# Designing an antibody Fv against a NIPSNAP family protein

The starting design is an antibody Fv modelled against a NIPSNAP family protein from Chloroflexota, or possibly one domain of it. All structures here are computed, and each effect comes from comparing predicted interfaces, with nothing measured.

Target: MGGCGAARVTVRLDSAPPVWLYAPHRRQTKPDILGARPVIYDMRTYDIAVGQVPKYLEAVDKVGLKVREDHGIKLAGWYYTDIGTLNRVVHIWAYEDYAHYEKARAAFRSDPRWVNEYQPMTRGLILKQSTQMMNAAPFSPQP

Starting design: VH: EVKLHQSGAELVNPGASVKISCKAPGYSLSDYATEWVKQRPGHGLEWIGEIFVQYDSINYNEKFKDKATFTADTSSNTAYMQLSSLTSDDSAVYYCAKHSLQYWGQGTTVTVSS VL: DIELTQSPSSMYASLGERVTITCKASQDIDEDLNWFQQKPGKSPKTLIYHAESLMDGVPSRFSGSGSGQDYSLIISSLEFEDMGIYYCLQGWYVPLTFGGGTKLELK

Numbering is sequential along each chain, and residues without a VH or VL label belong to the target.

VH lies against a helical stretch, with VH Y32 on N116, VH F52 on E117 and P120, and VH Y55 on E117 and M121. VH E35 and VH E50 form salt bridges with the loop residue R123. Acidic CDR-L1 faces R44, R105 and R109, while CDR-L3 runs from R123 to the strand at Q129. Each step is compared with the template, the best design so far.

## 1. CDR-H2 and CDR-L3

After VH Y55→L + VL G91→T + VL Y93→H, the binder shows a large predicted loss in affinity. The template stays.

In the template, VH Y55 hydrogen-bonds to E117, the VL G91 backbone bonds to R123, and VL Y93 rests on I126 and L127. The variant cannot be placed reliably on the target, so its contacts offer no explanation.

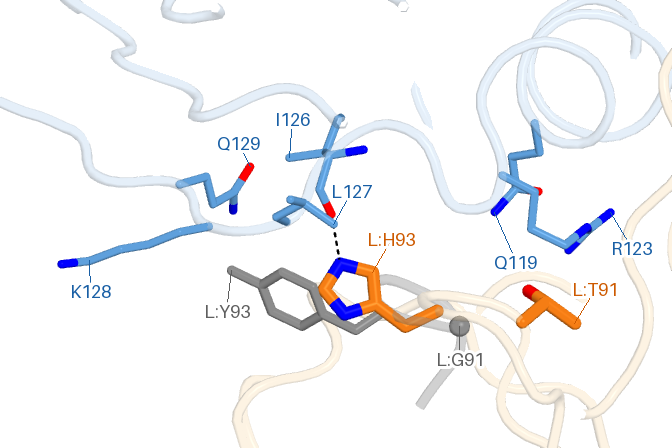
VL Y93→H and VL G91→T near Q119, R123 and I126 to Q129, with old side chains gray, new ones orange and target residues blue. Dashes in these pictures mark polar contacts in a single prediction; some don't hold up in repeat predictions, and the text doesn't count them.

## 2. CDR-H3 and CDR-L3

For predicted binding, VH H99→S + VH S100→N + VL W92→F is beneficial. This variant becomes the template.

VH N100 keeps the serine's bond to the V115 backbone, and its longer amide side chain also bonds to Q119 and R123 and touches V115 and P120. VH S99 still meets N116, while VL F92 retains Q129 but gives up Y46 and I126. The asparagine is a plausible contributor, but the binder also shifts and no mutation is tested alone.

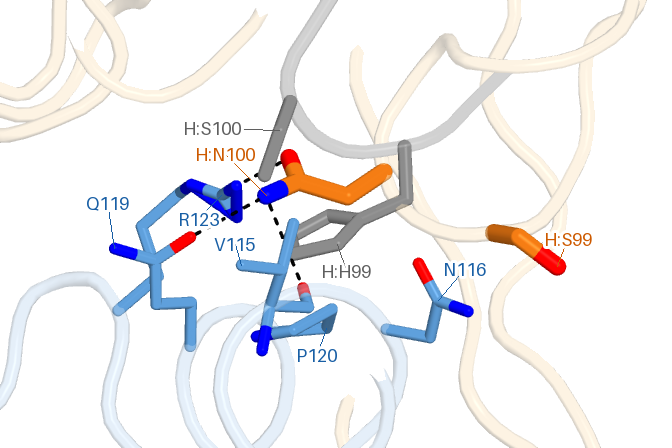
VH S100→N and VH H99→S with V115, N116, Q119, P120 and R123.

## 3. CDR-H2

The VH Y55→F variant seems, in the model, to bind less strongly than the template, and is dropped.

In this template the tyrosine lies against K62 and M121. Phenylalanine keeps M121, trades K62 for E58 and makes a backbone bond to K55, while both VL D30 and VL F92 lose Q129. Removing the hydroxyl may change how the ring settles, though it has no hydrogen bond to lose in this pose.

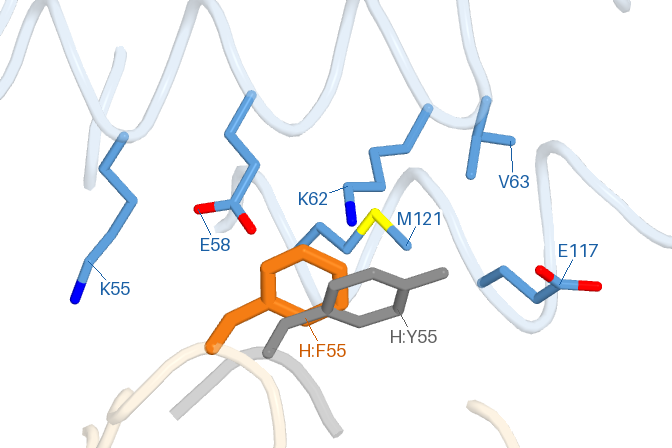
VH Y55→F among K55, E58, K62, E117 and M121.

## 4. CDR-L3

With VL F92→M, predicted affinity stays about where it was, and the template is kept.

Methionine sits against Q129 just as phenylalanine does. This contact apparently needs nonpolar bulk more than an aromatic ring.

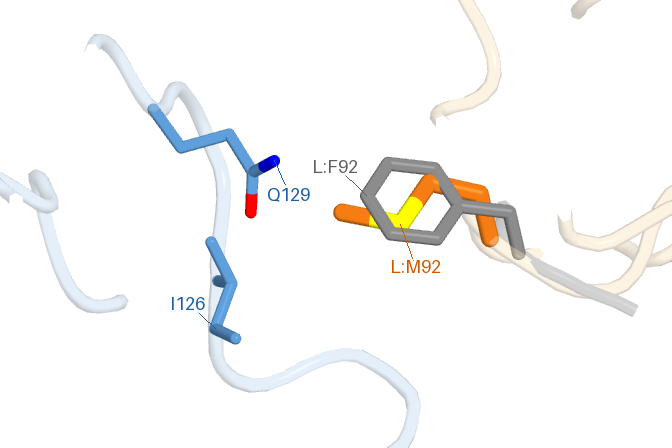
VL F92→M beside I126 and Q129.

## 5. CDR-H2

Predicted binding after VH F52→N: tentatively unchanged. The phenylalanine is retained.

The ring covers E117, P120 and M121, whereas the smaller, polar asparagine only grazes P120. The binder moves, recovering salt bridges from VH E35 to R123 and from VL D30 to R44, which may offset the lost packing.

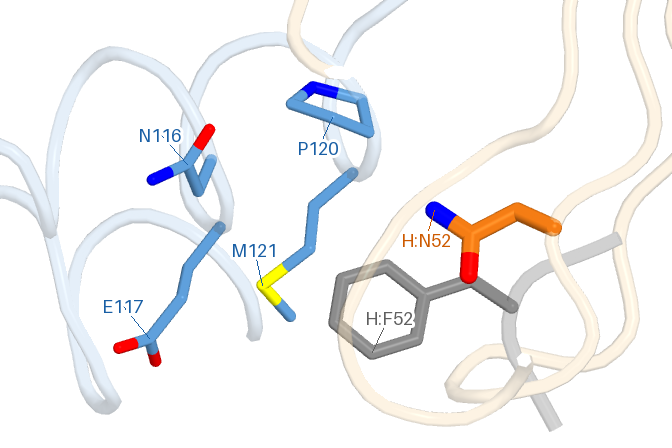
VH F52→N with N116, E117, P120 and M121.

## 6. CDR-L1

After VL D30→E, the binder is expected to lose affinity relative to the template, which stands.

Glutamate preserves the salt bridge and backbone bond to R109 but not the hydrogen bond to Q129. VL G91 also loses R123, and VL V94 leaves G124. With the charge unchanged, the extra methylene probably fits less well.

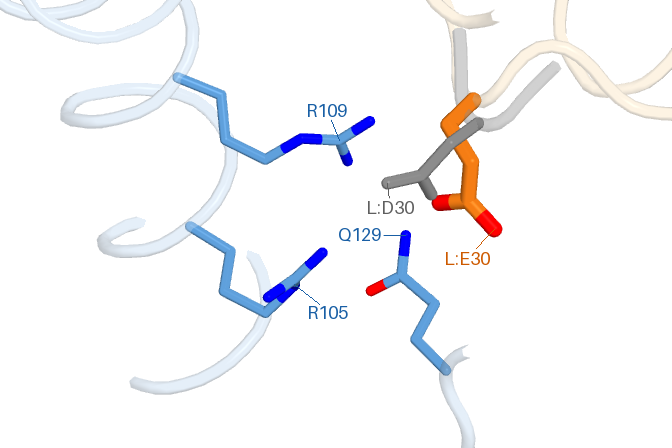
VL D30→E near R105, R109 and Q129.

## 7. CDR-H2, CDR-L1 and CDR-L3

As far as modelled binding goes, VH E50→N + VL E31→Q + VL L96→F is detrimental. None is carried forward.

The neutral amides give up the salt bridges from VH E50 to R123 and from VL E31 to R109, while VL F96 still lies against R123. Removing negative charge opposite arginines is a likely cost, although the pose changes and the mutations cannot be separated.

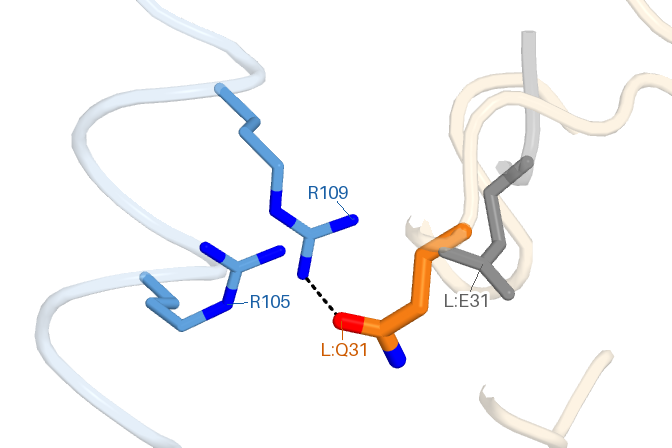
VL E31→Q facing R105 and R109.

## 8. CDR-H2, CDR-L1 and CDR-L3

The VH V53→I + VL I29→V + VL Y93→F variant is predicted to bind more strongly, and takes over as the template.

VL Y93 has no stable contact in the outgoing template, but phenylalanine lies along I126, L127, K128 and Q129. A less polar ring may suit this partly hydrophobic stretch. The other mutated positions make no lasting contact before or after, yet could contribute by shaping their loops. The binder repositions, and VL D30 regains R44.

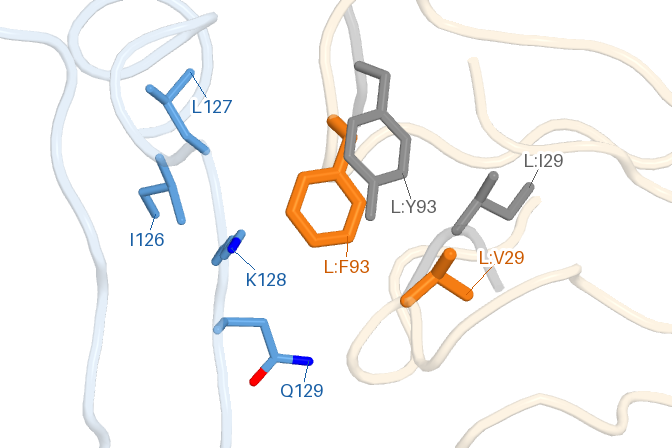
VL Y93→F and VL I29→V with I126, L127, K128 and Q129.

## 9. CDR-H2

With VH Y55→F, predicted affinity falls sharply. The tyrosine stays.

In this template its hydroxyl bonds to E117. Phenylalanine cannot make that bond and lies against E58 and M121 instead, while the binder shifts and VL D30 loses R44. The missing bond may explain why the penalty is larger than in step 3.

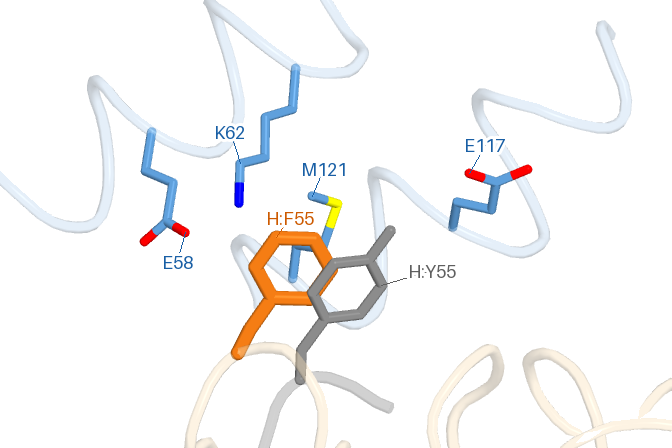
VH Y55→F near E58, K62, E117 and M121.

## 10. CDR-L3

Predicted binding after VL G91→Y: tentatively improved. This is the new template.

The backbone bond to R123 survives, and the ring adds packing on Q119 where glycine offers no side chain. Salt bridges form from VH E35 to R123 and from VL D32 to R109. Together these appear to outweigh losses that include the VL H50 bond to Q119 and the VL F93 contact with I126.

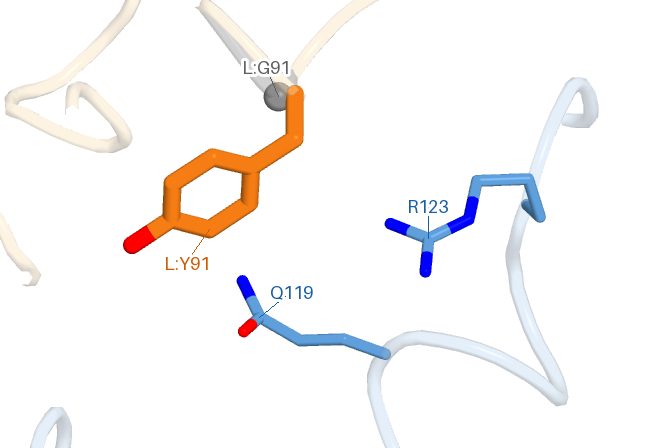
VL G91→Y beside Q119 and R123.

## 11. CDR-H1 and CDR-L3

After VH Y32→F + VL F92→Y + VL V94→E, the model shows a steep loss in affinity, so the template holds.

VH F32 still meets N116. VL Y92 exchanges packing on I126 and Q129 for a hydrogen bond to Q129, and VL E94 adds a bond to the G124 backbone without forming a salt bridge to R123. Elsewhere, VH Y55 loses E117. The new polar bonds may not repay these losses.

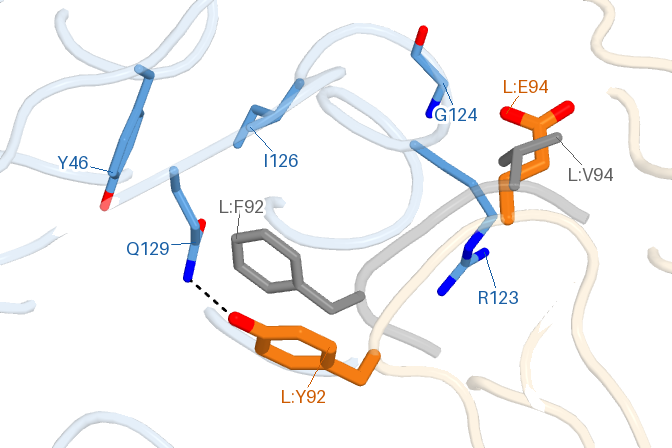
VL V94→E and VL F92→Y with Y46, R123, G124, I126 and Q129.

## 12. CDR-L1

For predicted binding, VL D28→T is strongly detrimental, and it is discarded.

The aspartate bonds to Q129 through its backbone, while threonine makes no stable contact. Across the interface, VH F52 and VH Y55 both lose E117. A branched, uncharged side chain may reshape CDR-L1 and disturb how the whole Fv sits.

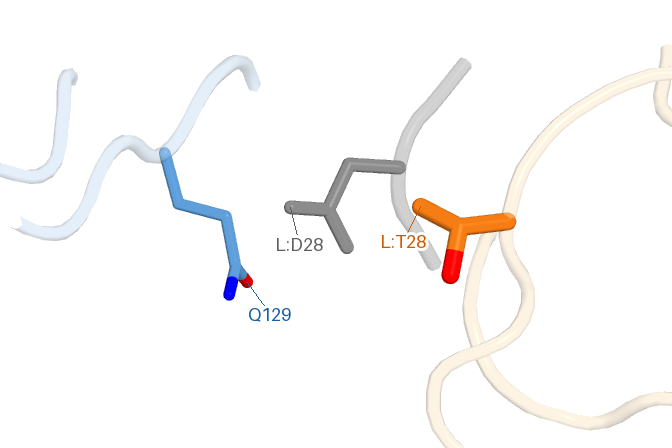
VL D28→T near Q129.

## 13. VL framework

The VL Y49→N variant is computed to bind about as strongly as the template, which is retained.

Tyrosine rests on S110, which asparagine hardly reaches. Neighbouring VL H50 gains a bond to S110 and packing on A106, perhaps compensating. VL Y91 also loses its packing on Q119, so that contact alone may not explain step 10.

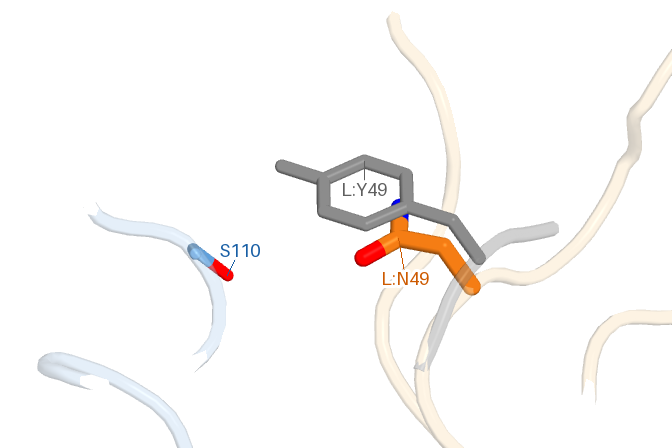
VL Y49→N beside S110.

## 14. CDR-H2, CDR-L1 and CDR-L3

With VH F52→W + VL D32→G + VL F93→I, expected affinity drops steeply. The template is unchanged.

The mutations enlarge the ring over E117 and P120, remove the carboxylate that engages R109 and Q119, and replace the ring on L127. No dependable pose emerges, so the cause remains unresolved.

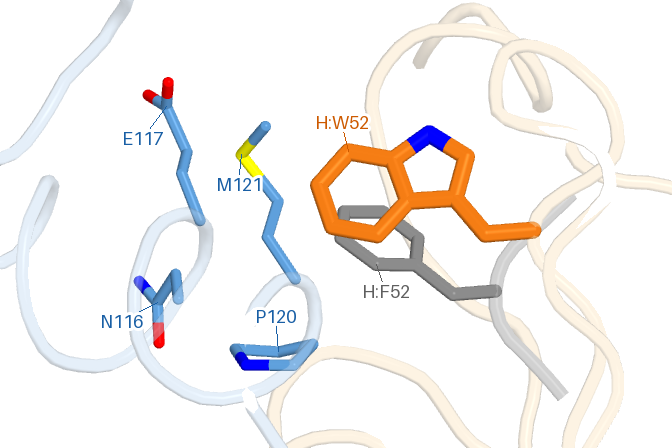
VH F52→W with N116, E117, P120 and M121.

## 15. CDR-H3, CDR-L2 and CDR-L3

Predicted binding after VH K98→S + VL E52→D + VL F93→L: greatly reduced, tentatively. The variant is set aside.

VH K98 and VL E52 only brush N116 and A106, and their replacements make no stable contact. Leucine loses the ring's hold on L127, VL D28 loses Q129, and VH Y55 stops packing on E117. Leucine may be too short here, though indirect effects of the other mutations are possible.

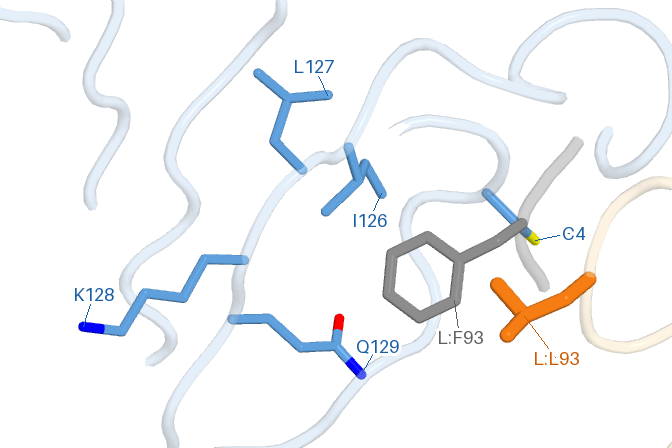
VL F93→L near I126, L127, K128 and Q129.

## 16. CDR-L1 and CDR-L3

After VL D28→N + VL Y91→D + VL F93→Y, the binder shows a large predicted loss in affinity, and the template remains.

VL N28 barely reaches Q129, and VL D91 keeps the backbone bond to R123 but loses the packing on Q119. VL Y93 gains contacts along I126 to Q129, yet VH F52 and VH Y55 lose E117. The resemblance to step 12 suggests a role for VL position 28, without isolating it.

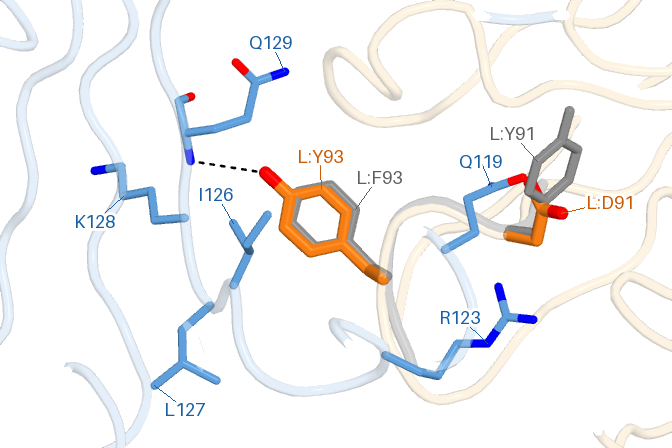
VL F93→Y and VL Y91→D with Q119, R123 and I126 to Q129.

## The final design and what the target wants

The best design comes from step 10 and carries VH V53→I + VH H99→S + VH S100→N + VL I29→V + VL G91→Y + VL W92→F + VL Y93→F. It is predicted to bind far better than the start, with a confidently modelled interface.

Final design: VH: EVKLHQSGAELVNPGASVKISCKAPGYSLSDYATEWVKQRPGHGLEWIGEIFIQYDSINYNEKFKDKATFTADTSSNTAYMQLSSLTSDDSAVYYCAKSNLQYWGQGTTVTVSS VL: DIELTQSPSSMYASLGERVTITCKASQDVDEDLNWFQQKPGKSPKTLIYHAESLMDGVPSRFSGSGSGQDYSLIISSLEFEDMGIYYCLQYFFVPLTFGGGTKLELK

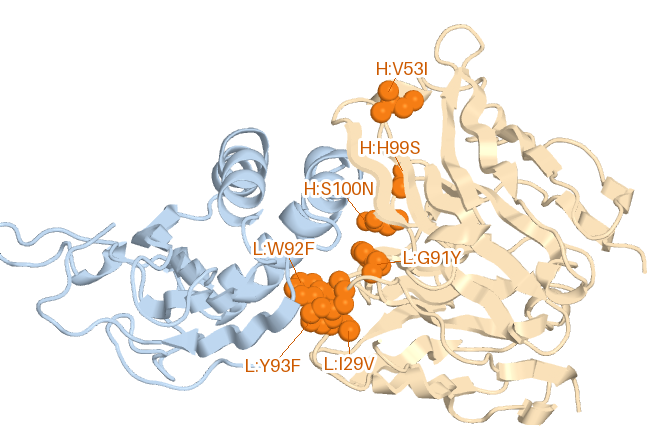
The final complex, with the target pale blue, the binder pale orange and side chains that differ from the start as orange spheres.

The predictions favor acidic side chains opposite the target's arginines: VH E35 and VH E50 at R123, and VL D30, VL E31 and VL D32 at the patch formed by R44, R105 and R109. Aspartate is preferred to glutamate at VL 30, and to threonine at VL 28.

Along the helix, they favor tyrosine at VH 55, facing E117 and M121, and tyrosine over glycine at VL 91, beside Q119. Polar VH S99 and VH N100 engage N116, Q119 and R123. From I126 to Q129, nonpolar packing looks suitable, with phenylalanine at VL 93 and phenylalanine or methionine at VL 92, though the support for VL 93 and CDR-H3 comes only from combined mutations.

VH 52 and VL 49 each tolerate asparagine without a predicted gain. The changes to avoid are removing the VH Y55 hydroxyl, replacing VL D28 and, less certainly, neutralizing the arginine-facing acids or making VL 93 aliphatic.